Side-chain edits to a minibinder against an ArsR-type helix-turn-helix protein

The target was an HTH ArsR-type domain-containing protein from Lactobacillaceae, possibly represented by a single domain. Its binding site spanned a helical surface and the adjoining strands and loop.

Target sequence: MNHNCCPEEPNLTTRDLVTLEQAEQISQLFKILANPTRLRIIHALIKQESLSVSVLAEQIEMKPQAVSNQLQKLISDHIVTTQRSGNFIYYRIKDDCTALLLQRAWCLVEDTELIAKSEKIGALD

Starting minibinder, 63 residues: NYYFEYENPTEAVLFYLDLKAIFGADPELGAEFEAFADEVLSDPDLSDEERIQAFDDFYDRNQ

Folding the sequences together gives this model.
Amino acid sequence: MNHNCCPEEPNLTTRDLVTLEQAEQISQLFKILANPTRLRIIHALIKQESLSVSVLAEQIEMKPQAVSNQLQKLISDHIVTTQRSGNFIYYRIKDDCTALLLQRAWCLVEDTELIAKSEKIGALD
Amino acid sequence: NYYFEYENPTEAVLFYLDLKAIFGADPELGAEFEAFADEVLSDPDLSDEERIQAFDDFYDRNQ
């Protein structure tokens, strides 16, 4: 249950304008996510809460070492966390906000494509 | 055609990749881990189980 992503949600209408430092921090978060391979890893971890490197590699059709390198970056940037069970390491999304962000980004992509398609059809008329 | 027919990473290699993802996030600990792992993986006298145990010991002392 991930009802409580960001329990103190910012009200963007009433907050002071983001400072340059705050904007840079937010910009760095988007830069971490701006990688197709990392997005596929993140989506796989959203679909199945806890996955090993070998299962991840199989699901996204990449070599385990390539997946390990990407997981290293996601752990360093606090997007992914680990849990040990026996002799296995399992990976999971650290904060449910990541899943909501991906969901909203996906909706935005689909909305933009629908708008672009509508404008193209209108122009041909 | 090495990667499809004979690309069968051992259990120790898979555990190494897990620990690489964890410890590589910290540059100093990552460098220490890679040096340790190179010794473990390159030692022809170690069994797969002995390699797993070595990595397990490293993990336990560095959590």

In the starting model, binder helix 1 lay across target helical residues including Pro64, Ser68 and Ile75, and strand residues Thr82, Ile89 and Tyr91. Binder helix 3 met target Arg84. All structures were predicted, and each effect came from comparing computed interfaces rather than from measurement. Edited residues always belong to the binder.

Round 1. The starting design, as the first lead, received Ala21 to Val and Tyr59 to Thr. Ala21 had touched target Leu71 and Tyr91, and Tyr59 had rested against target Arg84 and Ile89. Much weaker binding was computed for the pair, which was dropped. The binder could not be placed reliably. Crowding at position 21 or loss of the aromatic ring could each have been responsible.

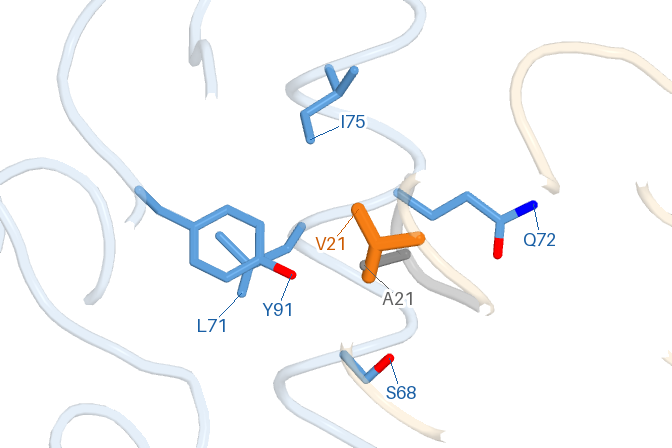
Ala21 to Val near target Leu71, Gln72 and Tyr91, with the old side chain gray, the new one orange and target residues blue. Each close-up shows one of several predicted models, with close polar atoms joined by dashes; only those that persist from model to model count as bonds in the text.

Round 2. Tyr3 to Trp was combined with Gly24 to Asn. Tyr3, in a loop, had no consistent target contact, while Gly24, in helix 1, grazed target Gln72. The pair impaired predicted binding and was discarded. The binding mode became uncertain, so contacts offered no explanation.

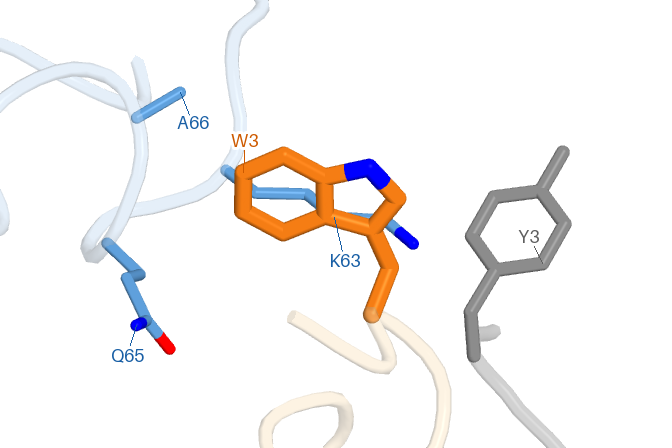
Tyr3 to Trp, overlaid on the earlier pose, near target Lys63, Gln65 and Ala66.

Round 3. Gly24 to Ala added a methyl group beside target Gln72. The predicted outcome was a loss of binding, and glycine stayed. No dependable pose emerged, but the result suggested that even a small side chain was unwelcome here.

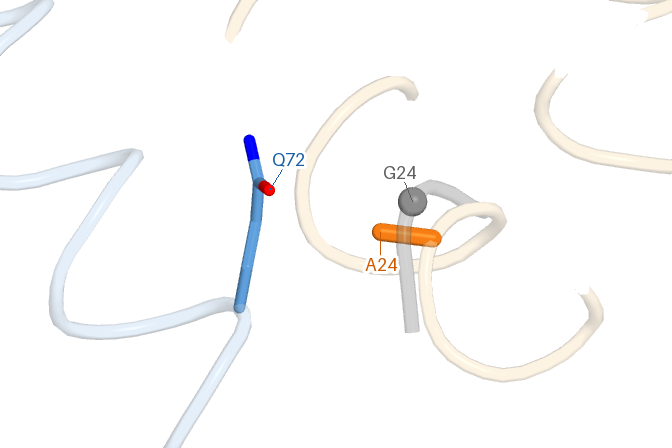
Gly24 to Ala beside target Gln72.

Round 4. Leu14 to Ile altered a helix 1 residue that lay against target Ser54 and Pro64. The computed verdict was improved binding, making this the current lead. Ile14 only brushed target Val53 and Ser54, and binder Asp18 lost its contact with target Val53 and its backbone hydrogen bond to target Tyr91. These contacts did not explain the gain.

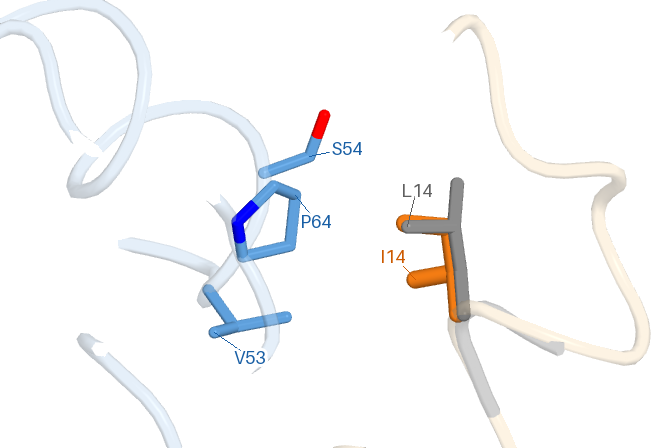
Leu14 to Ile among target Val53, Ser54 and Pro64.

Round 5. Glu11 to Gln and Ala25 to Val were made together in helix 1. Glu11 had marginal contact with target Asn87, and Ala25 touched target Ser76. Tighter binding was computed, and both edits entered the current lead. Gln11 hydrogen-bonded to the backbone of target Asn87 and met target Phe88, Val25 covered target Ile75 and Ser76, and binder Ile52 reached target Asn87. Either the hydrogen bond or the added nonpolar contact may have helped.

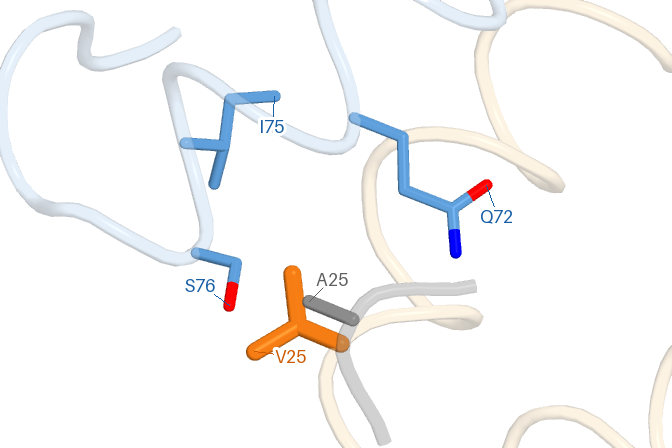
Ala25 to Val near target Gln72, Ile75 and Ser76.

Round 6. Ile14 to Asn put an amide where isoleucine now touched target Pro64. The edit greatly impaired predicted binding and was dropped. Asn14 only grazed target Ser54. The hydrogen bonds from binder Gln11 to target Asn87 and binder Gly24 to target Gln72 disappeared, although the backbone of binder Lys20 gained one to Gln72. Removing a hydrophobic support probably shifted the helix.

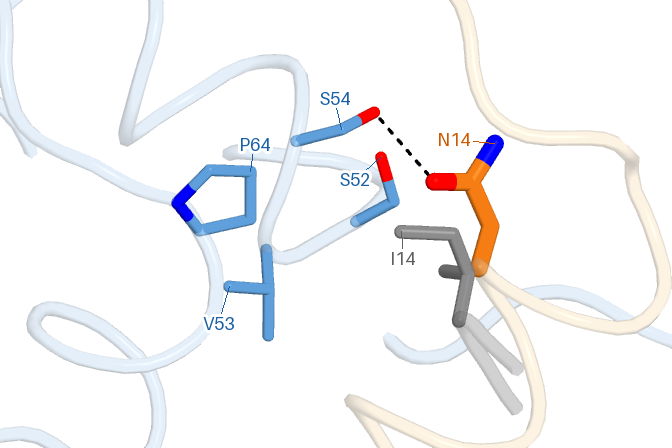
Ile14 to Asn near target Val53, Ser54 and Pro64.

Round 7. Asp18 to Glu accompanied Gly24 to Ser. Asp18, in helix 1, had contacted target Ile89 and hydrogen-bonded to target Tyr91, while the Gly24 backbone bonded to target Gln72. The predicted outcome was a large loss of binding, and neither edit was kept. The model did not settle on a placement, and the two effects could not be separated.

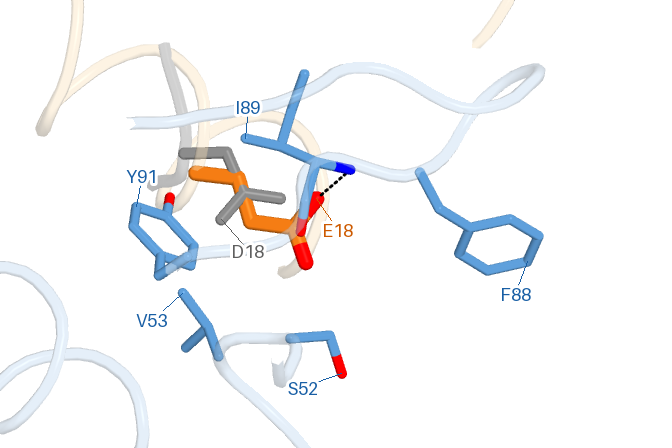
Asp18 to Glu near target Val53, Ile89 and Tyr91.

Round 8. Gly24 to Asn was made alone, at the backbone hydrogen bond to target Gln72. The computed verdict was sharply reduced binding, so the current lead stood. Asn24 still touched Gln72, but the bond was gone, perhaps because a side chain prevented close approach of the backbone.

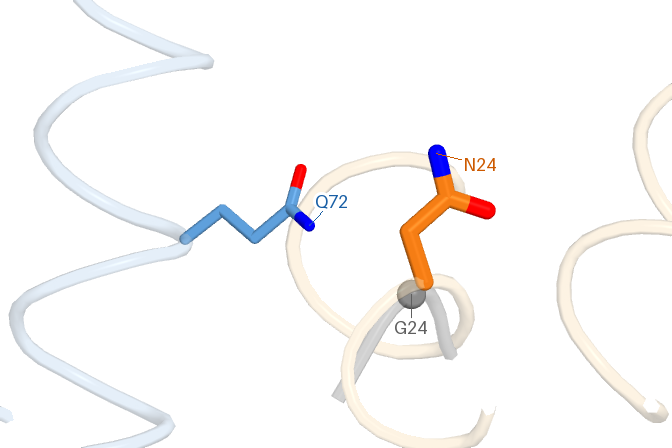
Gly24 to Asn beside target Gln72.

Round 9. Gly24 to Arg introduced a long, charged side chain at the same contact with target Gln72. Far weaker binding was computed, and the edit was rejected. Arg24 likewise leaned on Gln72 without the hydrogen bond. Losses with alanine, asparagine and arginine alike implied a need for glycine's small size or backbone freedom.

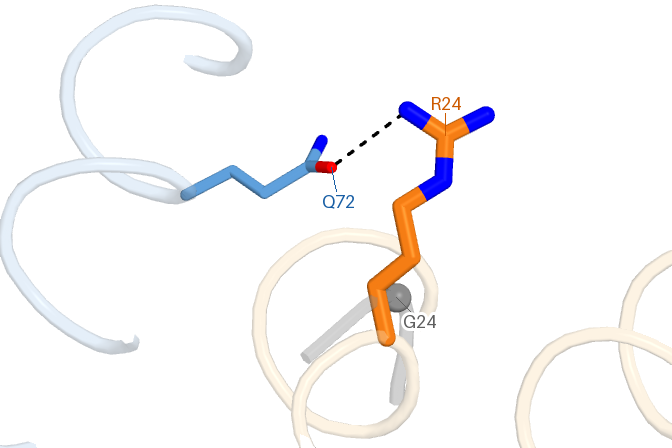
Gly24 to Arg beside target Gln72.

Round 10. Gln11 to Met was paired with Ala21 to Glu. Gln11 had engaged target Asn87 and Phe88, and Ala21 now sat against target Gln72. The pair severely impaired predicted binding and was discarded. No trustworthy pose remained. Burying a charge at position 21 was a plausible cause, but neither edit was tested alone.

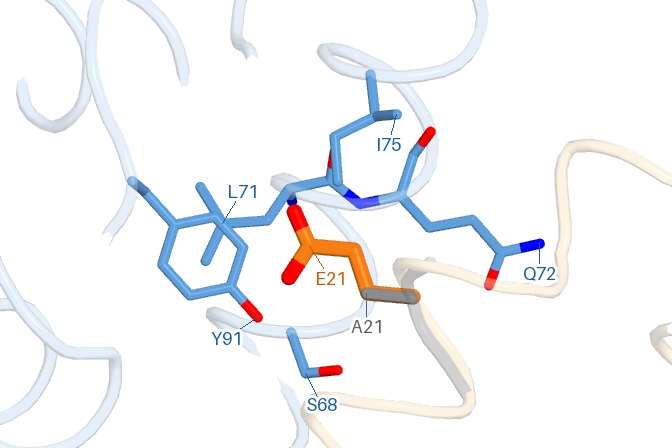
Ala21 to Glu, overlaid on the earlier pose, near target Leu71, Gln72 and Tyr91.

Round 11. Tyr6 to Phe removed the hydroxyl from a loop residue that lightly touched target Gln65. The predicted outcome was essentially no change in binding, and tyrosine stayed. Phe6 made no persistent contact, suggesting that the original one contributed little.

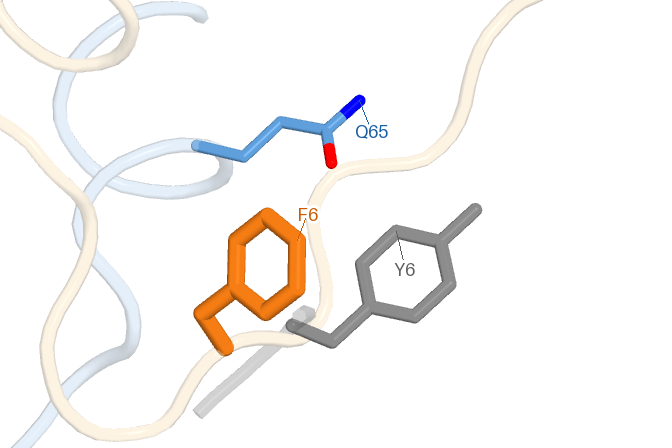
Tyr6 to Phe near target Gln65.

Round 12. Asp56 to Ser replaced a helix 3 residue that formed a salt bridge with target Arg84. The computed verdict was improved binding, and the variant became the current lead. Ser56 hydrogen-bonded to Arg84. Because binder Asp60 still paired with that arginine, a small neutral partner may have suited it better than a second nearby carboxylate.

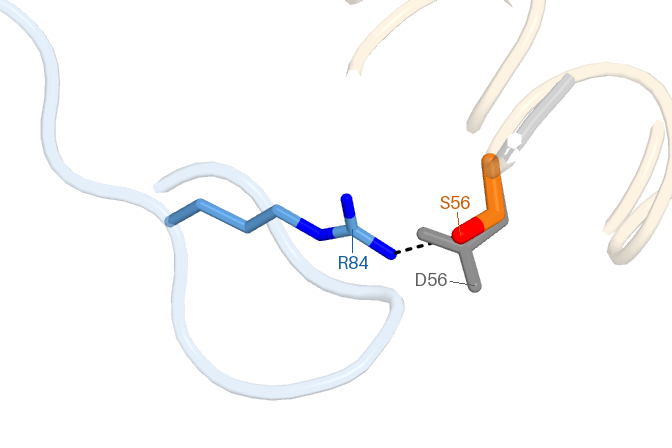
Asp56 to Ser beside target Arg84.

Round 13. Ile22 to Val shortened a helix 1 side chain resting on target Thr82 and Ile89. Weaker binding was computed, so isoleucine was retained. Val22 kept both partners, but binder Ile14 lost target Val53 and binder Phe15 lost target Ile89, while binder Asp18 and Leu19 gained interactions with Ile89. The smaller residue may have let the helix settle less favorably.

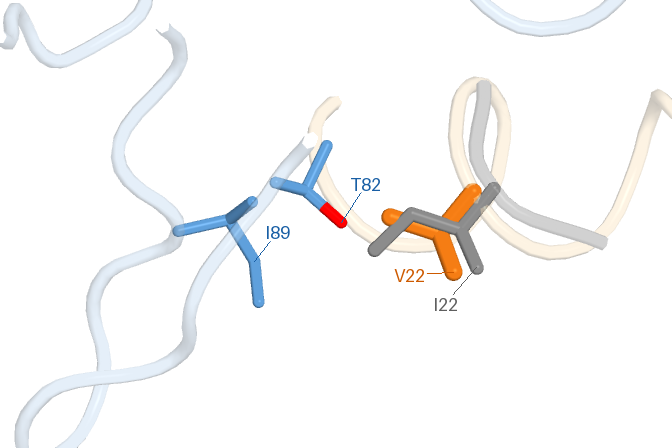
Ile22 to Val against target Thr82 and Ile89.

Round 14. Leu17 to Tyr enlarged a helix 1 residue that contacted target Pro64, Gln65 and Ser68. The edit impaired predicted binding and was dropped. Tyr17 retained Gln65 and its backbone hydrogen bond to Ser68 but lost Pro64, and binder Ile14 lost target Val53. The flat ring probably fitted this surface less well than leucine.

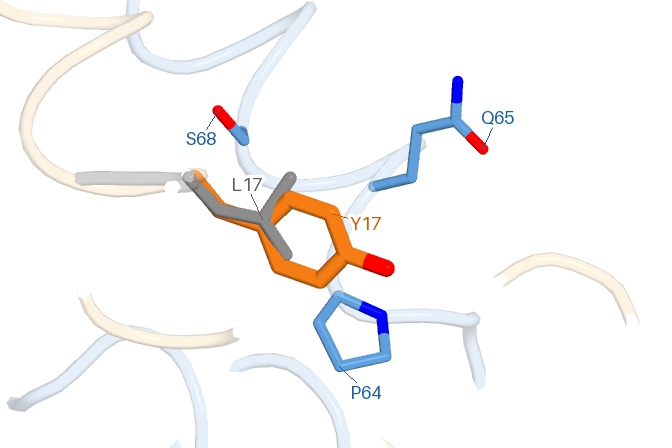
Leu17 to Tyr near target Pro64, Gln65 and Ser68.

Round 15. Asp60 to Asn neutralized the remaining helix 3 salt-bridge partner of target Arg84. The predicted outcome was little change in binding, and aspartate stayed. Asn60 hydrogen-bonded to Arg84, which apparently served about as well.

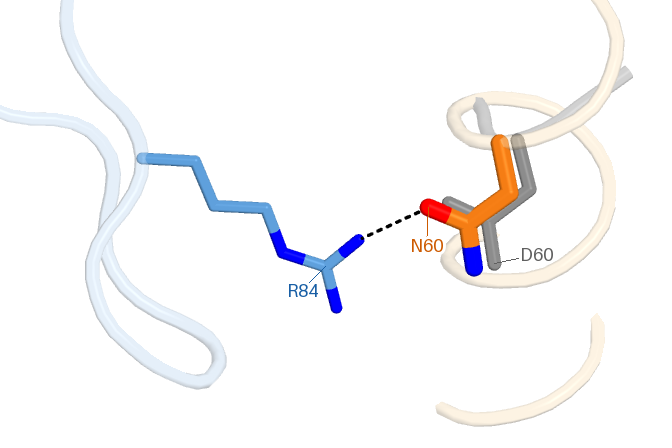
Asp60 to Asn beside target Arg84.

Round 16. Tyr6 to Phe was repeated on the current lead, where tyrosine lay more fully against target Gln65. The computed verdict was practically unchanged binding, and the edit was not adopted. Phe6 only skimmed Gln65, again suggesting a peripheral contact.

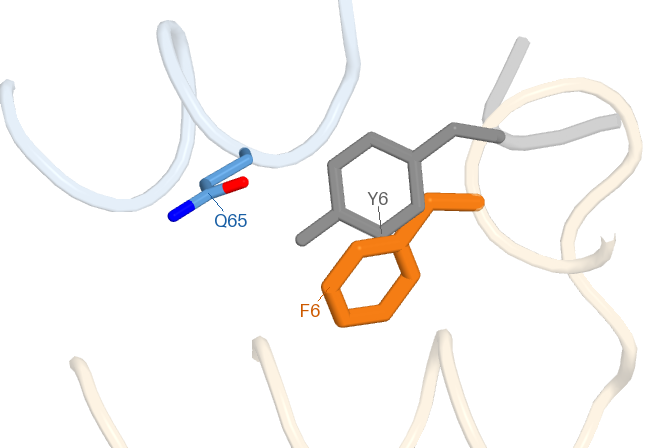
Tyr6 to Phe beside target Gln65.

Round 17. Asp18 to Gln lengthened and neutralized the residue that touched target Ile89 and hydrogen-bonded to target Tyr91. Much weaker binding was computed, and aspartate was kept. Gln18 met target Val53 and Ile89 but bonded to Tyr91 through its backbone instead. Binder residues 19 to 21 gained contacts, whereas binder Gln11 lost target Asn87 and Phe88, and binder Ile14 lost target Val53. The short carboxylate probably helped position the whole helix.

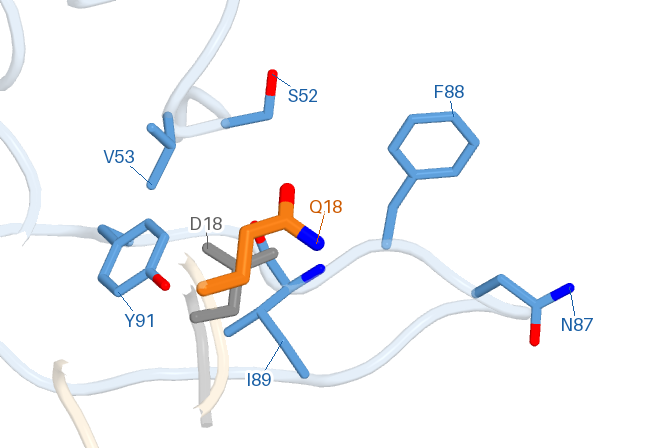
Asp18 to Gln near target Val53, Ile89 and Tyr91.

Round 18. Gln11 to Arg replaced the residue that bonded to the backbone of target Asn87 and touched target Phe88. The edit hardly moved predicted binding, so glutamine remained. Arg11 had no stable target contact, implying that the glutamine's interactions were dispensable.

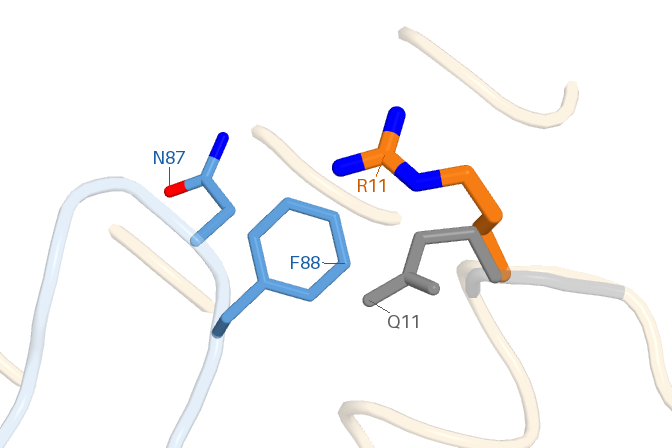
Gln11 to Arg near target Asn87 and Phe88.

The best design was the lead from round 12, carrying Glu11 to Gln, Leu14 to Ile, Ala25 to Val and Asp56 to Ser. Its interface was modelled with confidence, and its predicted binding was far better than that of the starting design.

Final sequence: NYYFEYENPTQAVIFYLDLKAIFGVDPELGAEFEAFADEVLSDPDLSDEERIQAFSDFYDRNQ

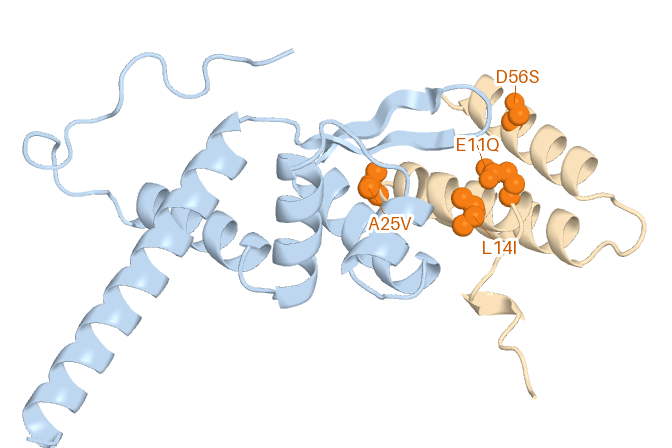
The final complex, with the target pale blue, the binder pale orange and side chains that differ from the start as orange spheres.

The predictions favored a binder whose helix 1 carried most of the interface through closely fitted aliphatic side chains: Ile14 on target Val53 and Pro64, Leu17 on target Pro64, Gln65 and Ser68, and Ile22 on target Thr82 and Ile89. Val25 covered target Ile75 and Ser76, although its benefit was never separated from that of Gln11. Two hydrogen bonds appeared important, from the Asp18 side chain to target Tyr91 and from the Gly24 backbone to target Gln72. On helix 3, the preferred partners for target Arg84 were serine at 56 and either aspartate or asparagine at 60. Binder positions 6 and 11 tolerated phenylalanine and arginine, respectively. The predictions argued against a side chain at 24, a polar amide at 14, tyrosine at 17, glutamine at 18 and a shorter residue at 22. Enlarging Ala21 and removing the Tyr59 ring also looked unfavorable, though only on the evidence of paired edits.